The target is a VOC domain-containing protein from Gammaproteobacteria, and the binder is a nanobody; each chain is numbered sequentially from its first residue.

Target sequence: MHLDHTVVPSHDSQHAAAFYEDILGLENLGYYSPFYAVAVDDYLKLLFINKDQVDSRHYAFIVSEQEYERIFNRIKSNPTIDFGDSPSDRHNKQIYHSDKRTGFYFDDDDGHILEVIKIEH

Starting nanobody sequence: QVQLQESGGGLVQPGGSLRLSCAASGSTFSGHNAGWYRQAPGKQREPVAISLAGGSTIYAEPVKGRFTISRDNAQNKVYLQMNSLKPEDTAVYYCWLYLKSVQGKSWGQGTQVTVSS

Predicted structure:
Amino acid sequence: MHLDHTVVPSHDSQHAAAFYEDILGLENLGYYSPFYAVAVDDYLKLLFINKDQVDSRHYAFIVSEQEYERIFNRIKSNPTIDFGDSPSDRHNKQIYHSDKRTGFYFDDDDGHILEVIKIEH
Amino acid sequence: QVQLQESGGGLVQPGGSLRLSCAASGSTFSGHNAGWYRQAPGKQREPVAISLAGGSTIYAEPVKGRFTISRDNAQNKVYLQMNSLKPEDTAVYYCWLYLKSVQGKSWGQGTQVTVSS
């Protein structure tokens, strides 16, 4: 079983797709009415849709070592994005290490909590 | 260098069918997202269909139910089966391959599709 897609509410779906492309390096698939879409992996799409009310959601991404370094470097060099080591403190500029996982949390521009995880071997 | 070459375009009557083919060299469709765009005269290039590497697809609304994207990874090709063709489908059709290494698409040269009575 593979999840084919999930809908992500956004205040500006075009901007949201660009943010995930620019920060996480996800492929921007463009506009497929009423959605702006990005590819997460070989199977999963995120479908951003404009909404007036956006409840915060949480998305966690397991990434390769090389992807982790690229994403983390983009976040560290972006003064508008904070990060942290827990879902409750995404601003303390710390990363976590737990049970062969290294990761961090940050917010997108819609208030969704994004988590980036690499697996230690 | 990645190179893509489309084929299978031509003149067809309304209601007819065509199958476009896209061959790749310098990279593979296996493991990469690929798709088709089209451009009608005087219009912007617009998306038609996408195939993710794992087989997930998405279609533009005007072609949904009429067009089918497919892959032959063994022959390193992607296809667009176009059924129930309409005059508004007249365009140059471009295939593309997304290269994660440069975070960008590689494009073909295009093949003309003309739907006319």

Nothing here was measured in a lab: the structures and the binding outcomes are all computational predictions.

Problem: Does Ile50→Val, in the binder's CDR2, render it less effective at binding the target?

Solution: No, it is predicted to be more effective, and Val50 joins the incumbent. Ile50 packs against the target's Leu29 and Tyr32, and Val50 keeps both contacts. The slightly smaller side chain probably just fits this greasy patch better, though the contacts themselves look the same.

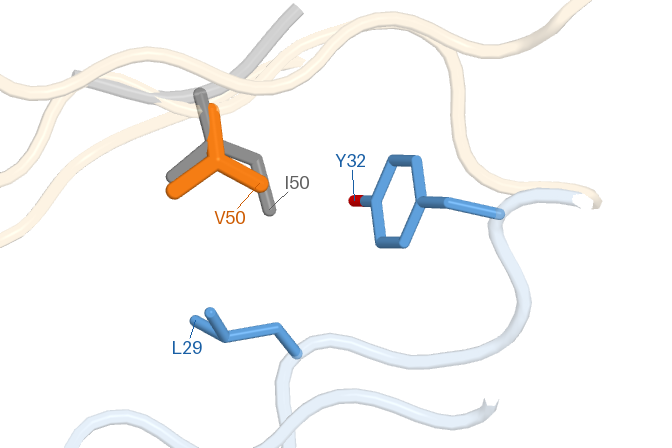
Close-up of Ile50→Val beside the target's Leu29 and Tyr32, with the old side chain gray, the new one orange and the target's residues blue. Each close-up shows one of several predicted models, with close polar atoms joined by dashes; the discussion ignores those that don't recur across predictions.

Problem: Assess whether Ser56→Lys, also in CDR2, damages predicted binding to the target.

Solution: It does; binding is expected to suffer badly, and Ser56 stays. Ser56 hydrogen-bonds to the target's Asp4 and Lys45. With Lys56, the model no longer settles on a clear placement for the residue. A likely reason is that a second positive charge is unwelcome near Lys45.

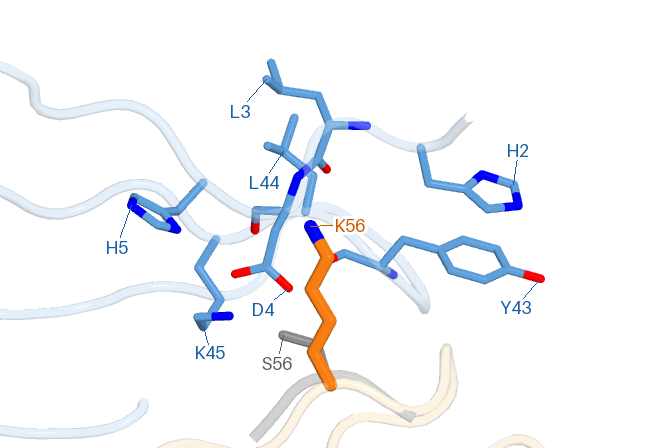
Ser56→Lys laid onto the earlier design's pose, near the target's Asp4, Tyr43 and Lys45.

Problem: Is the Gly54→Arg variant, changed in CDR2, predicted to be a stronger or weaker binder than the incumbent?

Solution: Weaker, so Gly54 stays. Gly54 makes a backbone-to-backbone hydrogen bond with the target's Asp42. Arg54 keeps it and adds packing on Asp42 and Tyr43, plus a hydrogen bond to Tyr43. More contacts, yet a worse prediction: the contacts don't explain this one, though the cost of placing a bulky side chain here may outweigh them.

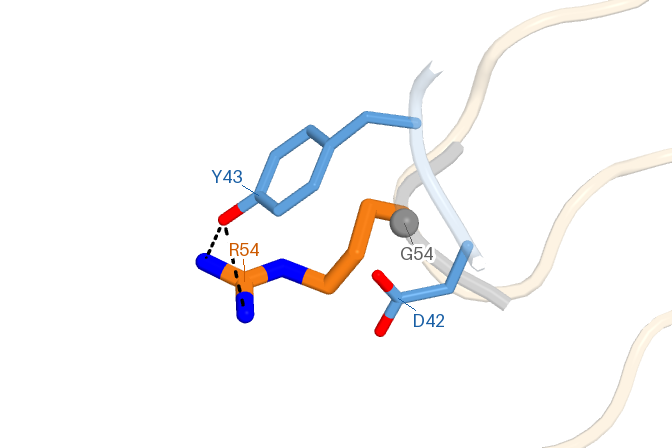
Close-up of Gly54→Arg beside the target's Asp42 and Tyr43.

Problem: What do Ser56→Asp in CDR2 and Lys100→Thr in CDR3, made together, do to the binder's predicted affinity for the target?

Solution: They lower it sharply, and neither is kept. In the incumbent, Ser56 hydrogen-bonds to the target's Asp4 and Lys45, while Lys100 forms a salt bridge with Asp42. Neither replacement gets a trustworthy placement. Asp56 would bring negative charge close to Asp4, and Thr100 has no charge to offer Asp42. Either could plausibly hurt, and this round can't separate them.

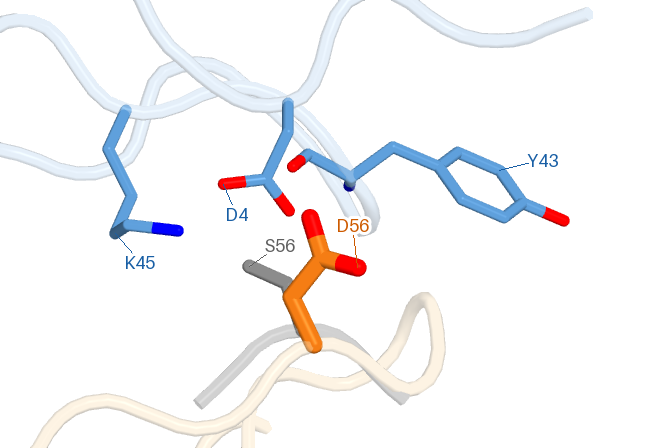
Ser56→Asp laid onto the earlier design's pose, near the target's Asp4, Tyr43 and Lys45.

Problem: Real talk, is the pairing of Asn33→Lys in CDR1 with Trp96→Lys in CDR3 bad news for predicted binding?

Solution: Yes, binding is predicted to suffer heavily, and the incumbent keeps Asn33 and Trp96. Both sit against the target's Glu27, Asn33 with a hydrogen bond and packing, Trp96 with packing alone. The model can't place either lysine reliably. Positive charge might look attractive beside Glu27, so charge alone doesn't account for the result; losing two well-fitted side chains at once may.

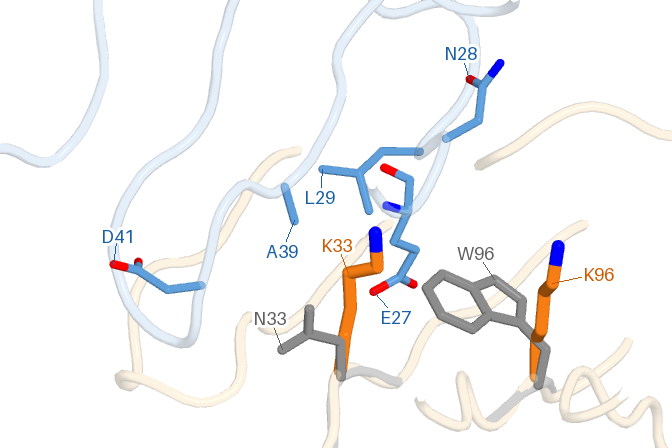
Asn33→Lys and Trp96→Lys laid onto the earlier design's pose, near the target's Glu27, Leu29 and Asp41.

Problem: Does Tyr98→Trp, in the binder's CDR3, render it less effective at binding the target?

Solution: No, the prediction is for more effective binding, and Trp98 is carried forward. Tyr98 packs on the target's Glu27; Trp98 does too, and also reaches Leu26. Elsewhere, the binder's Asn33 gains a hydrogen bond to the backbone of Asp41, and its Gln103 now packs on Gly25. The larger aromatic surface probably helps by covering more of the target.

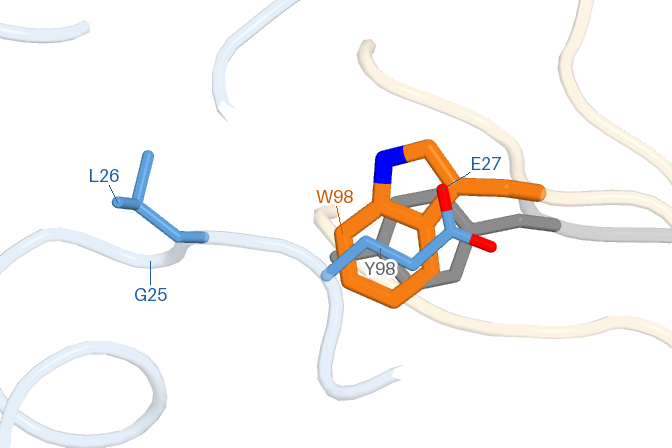
Close-up of Tyr98→Trp beside the target's Gly25, Leu26 and Glu27.

Problem: Assess whether Ser56→Pro in CDR2 damages predicted binding to the target.

Solution: It does; a large loss is predicted, and Ser56 stays again. The serine's hydrogen bonds to the target's Asp4 and Lys45 have no counterpart in a proline side chain, which has no polar group. The model finds no dependable position for Pro56, and the missing polarity is a reasonable suspect.

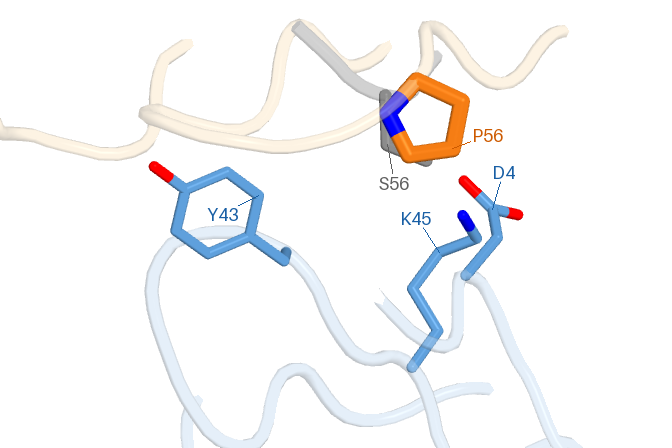
Ser56→Pro laid onto the earlier design's pose, near the target's Asp4, Tyr43 and Lys45.

Problem: Is the Gln103→Gly variant, changed in CDR3, predicted to be a stronger or weaker binder than the incumbent?

Solution: Weaker, so Gln103 remains. Gln103 packs on the target's Gly25 and hydrogen-bonds to Arg74. Gly103 holds no lasting contact with the target, most likely because it has no side chain to reach with.

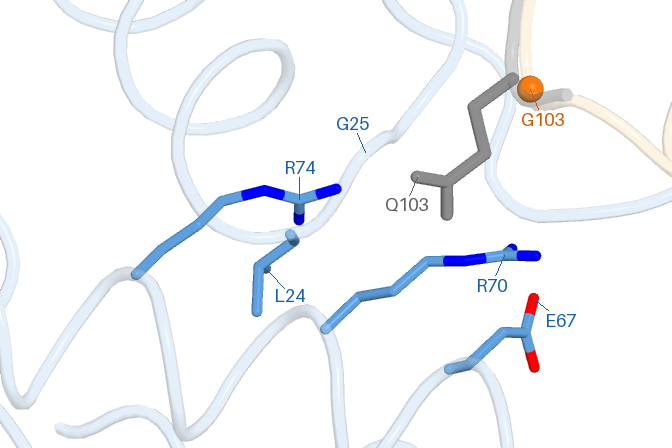
Close-up of Gln103→Gly near the target's Gly25, Arg70 and Arg74.

Problem: What does Ile58→Met, in CDR2, do to the binder's predicted affinity for the target?

Solution: It raises it, and Met58 enters the incumbent. Ile58 packs on the target's Tyr32. Met58 keeps that contact and adds packing on Lys45, presumably because its longer side chain extends further across the surface.

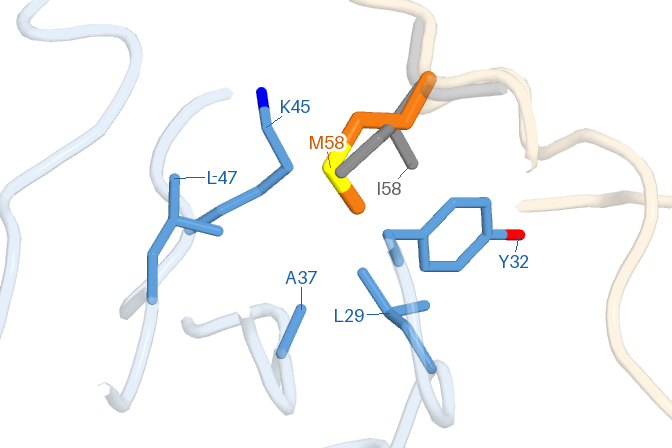
Close-up of Ile58→Met beside the target's Leu29, Tyr32 and Lys45.

Problem: Real talk, is Gly54→Asn in CDR2 bad news for predicted binding?

Solution: Yes, binding is predicted to suffer greatly, and Gly54 holds its place. The backbone-to-backbone hydrogen bond with the target's Asp42 disappears. Asn54 packs on Asp42 and its side chain bonds to that residue's backbone instead, but the neighbors pay: the binder's Leu52 loses Asp42 and Tyr43, and its Ala53 loses Asp42. The added side chain seems to disturb the close approach of this loop.

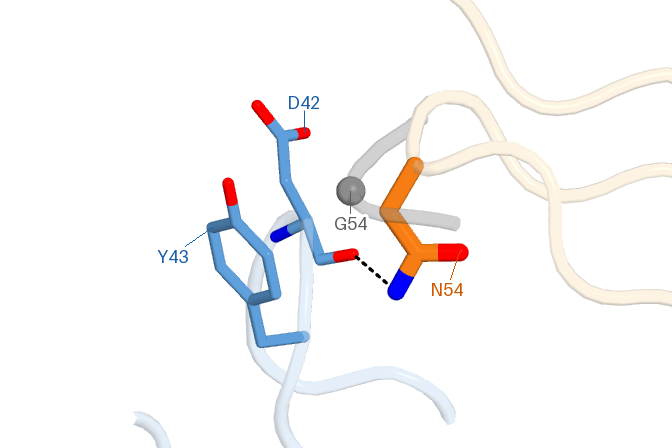
Close-up of Gly54→Asn beside the target's Asp42 and Tyr43.

Problem: Do Ser56→Thr in CDR2 and Lys105→Glu in CDR3, made together, render the binder less effective at binding the target?

Solution: Yes, less effective by prediction, and both changes are dropped. Thr56 keeps the hydrogen bond to the target's Lys45 but loses the one to Asp4. Lys105 had hydrogen-bonded to the backbone of Asn28; Glu105 instead puts a negative charge near the target's negative Glu27. That repulsion is a plausible cause, but the threonine may share the blame.

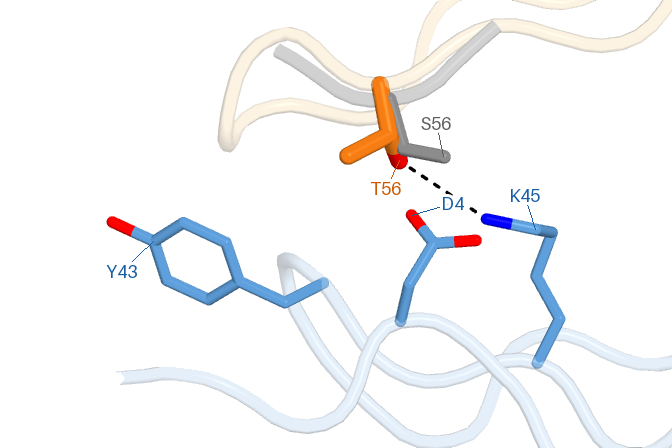
Close-up of Ser56→Thr beside the target's Asp4, Tyr43 and Lys45.

Problem: Assess whether the pair Tyr59→His, in CDR2, and Lys100→Asn, in CDR3, damages predicted binding to the target.

Solution: It doesn't; binding is expected to stay about level, and the incumbent is left unchanged. Residue 59 only grazes the target's Tyr32 in either form, and residue 100 has no lasting contact before or after. Around them, the binder's Ser101 gains Gly25 and Val102 gains Arg70, while Pro47 loses Tyr31 and Gln103 loses both Gly25 and Arg74. Those shifts may roughly cancel.

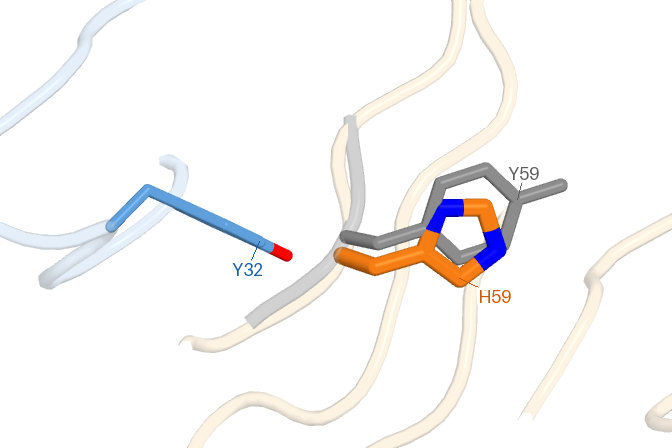
Close-up of Tyr59→His beside the target's Tyr32.

Problem: Is the Leu52→Pro variant, changed in CDR2, predicted to be a stronger or weaker binder than the incumbent?

Solution: Weaker, so Leu52 stays. Leu52 packs on the target's Asp42, Tyr43 and Lys45, whereas Pro52 makes only slight contact with Asp42 and Lys45. New backbone hydrogen bonds appear, from Gly55 to Asp42 and from Ser56 to Asp4 and Lys45, but they don't seem to make up for the lost leucine packing.

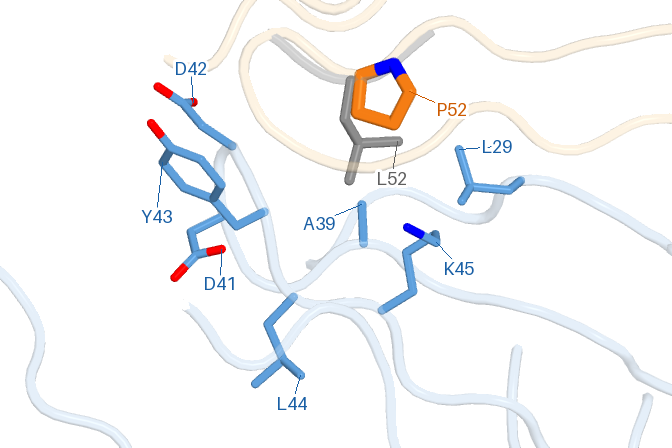
Close-up of Leu52→Pro near the target's Asp42, Tyr43 and Lys45.

Problem: What do Gln103→Glu and Gly104→Glu, neighbors in CDR3, do to the binder's predicted affinity for the target?

Solution: They raise it, and both are carried forward. Gln103 packs on the target's Gly25 and hydrogen-bonds to Arg74. Glu103 keeps the packing, extends it to Arg70, and forms salt bridges with Arg70 and Arg74. Glu104, like Gly104, has no lasting contact. Opposite charge at 103 is the likelier source of the gain, though the two changes weren't separated.

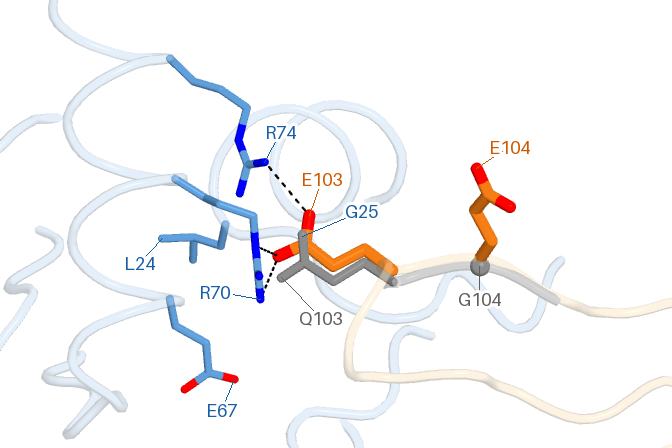
Close-up of Gln103→Glu and Gly104→Glu near the target's Gly25, Arg70 and Arg74.

Problem: Real talk, is Ser56→Leu in CDR2 bad news for predicted binding?

Solution: Yes, binding is predicted to suffer, and Ser56 survives once more. The hydrogen bonds to the target's Asp4 and Lys45 are gone, leaving Leu56 with only a faint touch on Asp4. The binder's Asn33 also loses its bond to the backbone of Asp41. A greasy side chain probably can't satisfy this polar, charged corner.

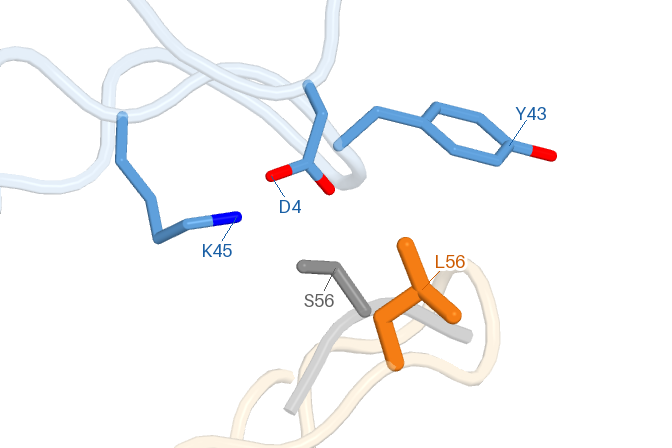
Close-up of Ser56→Leu beside the target's Asp4, Tyr43 and Lys45.

Problem: Do Phe29→Val in CDR1 and Trp96→Asn in CDR3, made together, render the binder less effective at binding the target?

Solution: No, more effective by prediction, and both join the incumbent. Residue 29 has no lasting contact in either form. Trp96 packs on the target's Glu27 and Leu29, while Asn96 only brushes Glu27. The gains lie elsewhere: the binder's Leu52 reaches Ala39, Met58 reaches Leu29, and Lys105 forms a salt bridge with Glu27, against the loss of Asn33's bond to the Asp41 backbone. Perhaps a smaller residue 96 lets its neighbors settle closer, but the credit can't be divided.

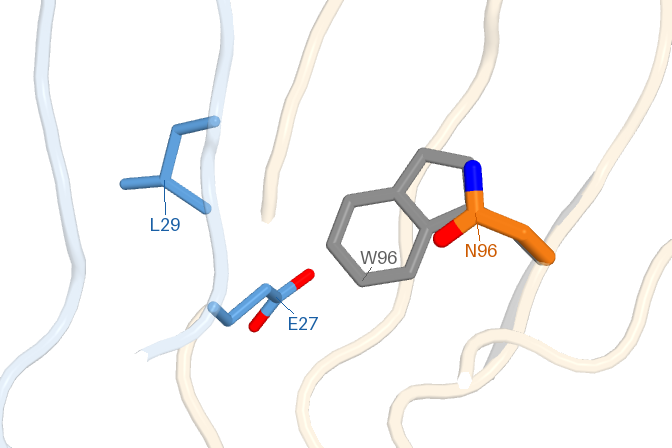
Close-up of Trp96→Asn beside the target's Glu27 and Leu29.

Problem: Assess whether Gly54→Leu in CDR2 with Lys100→Phe in CDR3 damages predicted binding to the target.

Solution: It does; a severe loss is predicted, and neither change is kept. Gly54 has its backbone-to-backbone hydrogen bond with the target's Asp42, and Lys100 now has a salt bridge with Glu67. The model places neither replacement with confidence. Phe100 can't replace the lost charge, and Leu54 adds bulk where glycine sits, so either may be responsible.

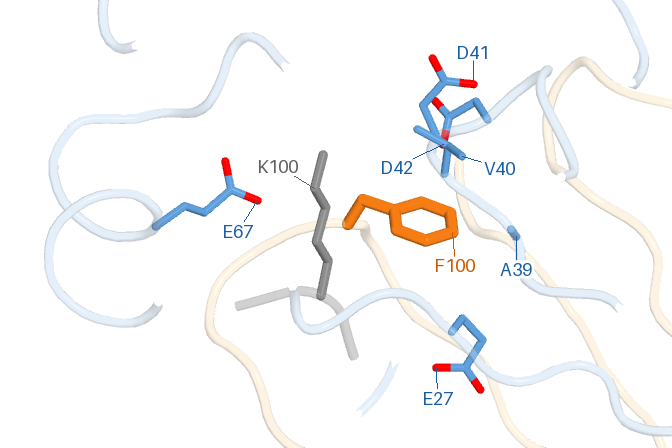
Lys100→Phe near the target's Glu27, Asp42 and Glu67.

Problem: Is the Leu52→Tyr variant, changed in CDR2, predicted to be a stronger or weaker binder than the incumbent?

Solution: Weaker, so Leu52 stays. Leu52 packs on the target's Ala39, Asp42, Tyr43 and Lys45; Tyr52 keeps only Lys45 and picks up Leu29. Nearby, the binder's Val50 loses Tyr32 and Met58 loses Leu29. The bigger aromatic ring probably crowds its neighbors.

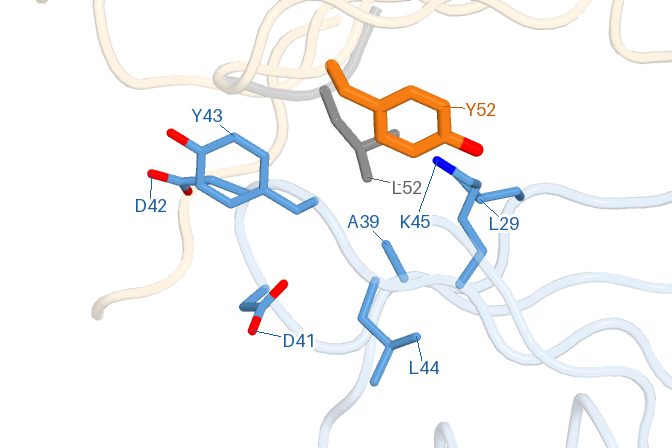
Close-up of Leu52→Tyr near the target's Leu29, Ala39, Asp42 and Lys45.

Problem: What does Leu52→Ile, in CDR2, do to the binder's predicted affinity for the target?

Solution: Nothing meaningful; affinity is predicted to hold steady, and the incumbent keeps Leu52. Ile52 retains packing on the target's Asp42 and Lys45, loses Ala39 and Tyr43, and gains Leu29. The two side chains are similar in size and greasiness, which may be why the trade comes out even.

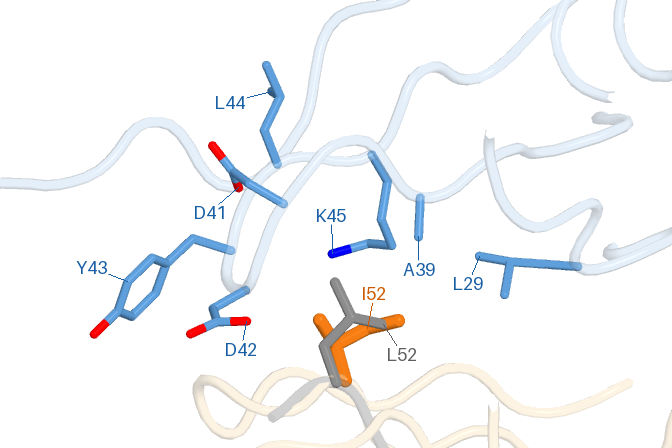
Close-up of Leu52→Ile near the target's Leu29, Ala39, Asp42, Tyr43 and Lys45.

The overall best is therefore the incumbent from the Phe29→Val and Trp96→Asn round, which also carries Val50, Met58, Trp98, Glu103 and Glu104. It is predicted to bind far better than the starting design.

Final nanobody sequence: QVQLQESGGGLVQPGGSLRLSCAASGSTVSGHNAGWYRQAPGKQREPVAVSLAGGSTMYAEPVKGRFTISRDNAQNKVYLQMNSLKPEDTAVYYCNLWLKSVEEKSWGQGTQVTVSS

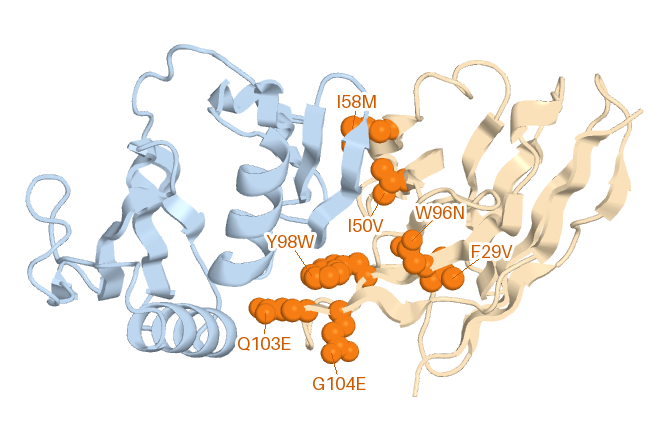
The whole final complex, with the target pale blue, the binder pale orange and the side chains that differ from the start shown as orange spheres.

So what does this target want from a binder? In CDR2, the predictions favor compact, greasy side chains at 50 and 52 and a longer, flexible one at 58, covering the target's Leu29, Tyr32 and Lys45. At 52, leucine and isoleucine come out level, while proline and tyrosine fall behind. Position 54 favors glycine: arginine and asparagine each lose ground alone, and leucine does so alongside another change. Position 56 favors serine, small and polar between Asp4 and Lys45. Lysine, proline and leucine all look worse there, as do aspartate and threonine, though those two were only tried with partners.

In CDR3, the predictions favor a broad aromatic at 98 against Leu26 and Glu27, and a negative charge at 103 facing Arg70 and Arg74, with the caveat that Glu104 arrived at the same time. A positive residue at 105 suits Glu27, and glutamate there is best avoided, though it was tested only in company. Lys100 pairs with Glu67 in the final model, but its value is less certain: one paired swap there was neutral. Asn33 still hydrogen-bonds to Glu27 in CDR1 and is worth keeping, while position 96 seems to tolerate a small polar residue better than a lysine, again judging only from paired changes. Above all, match charge with its opposite, and avoid bulk where the CDR2 loop runs close to Asp42.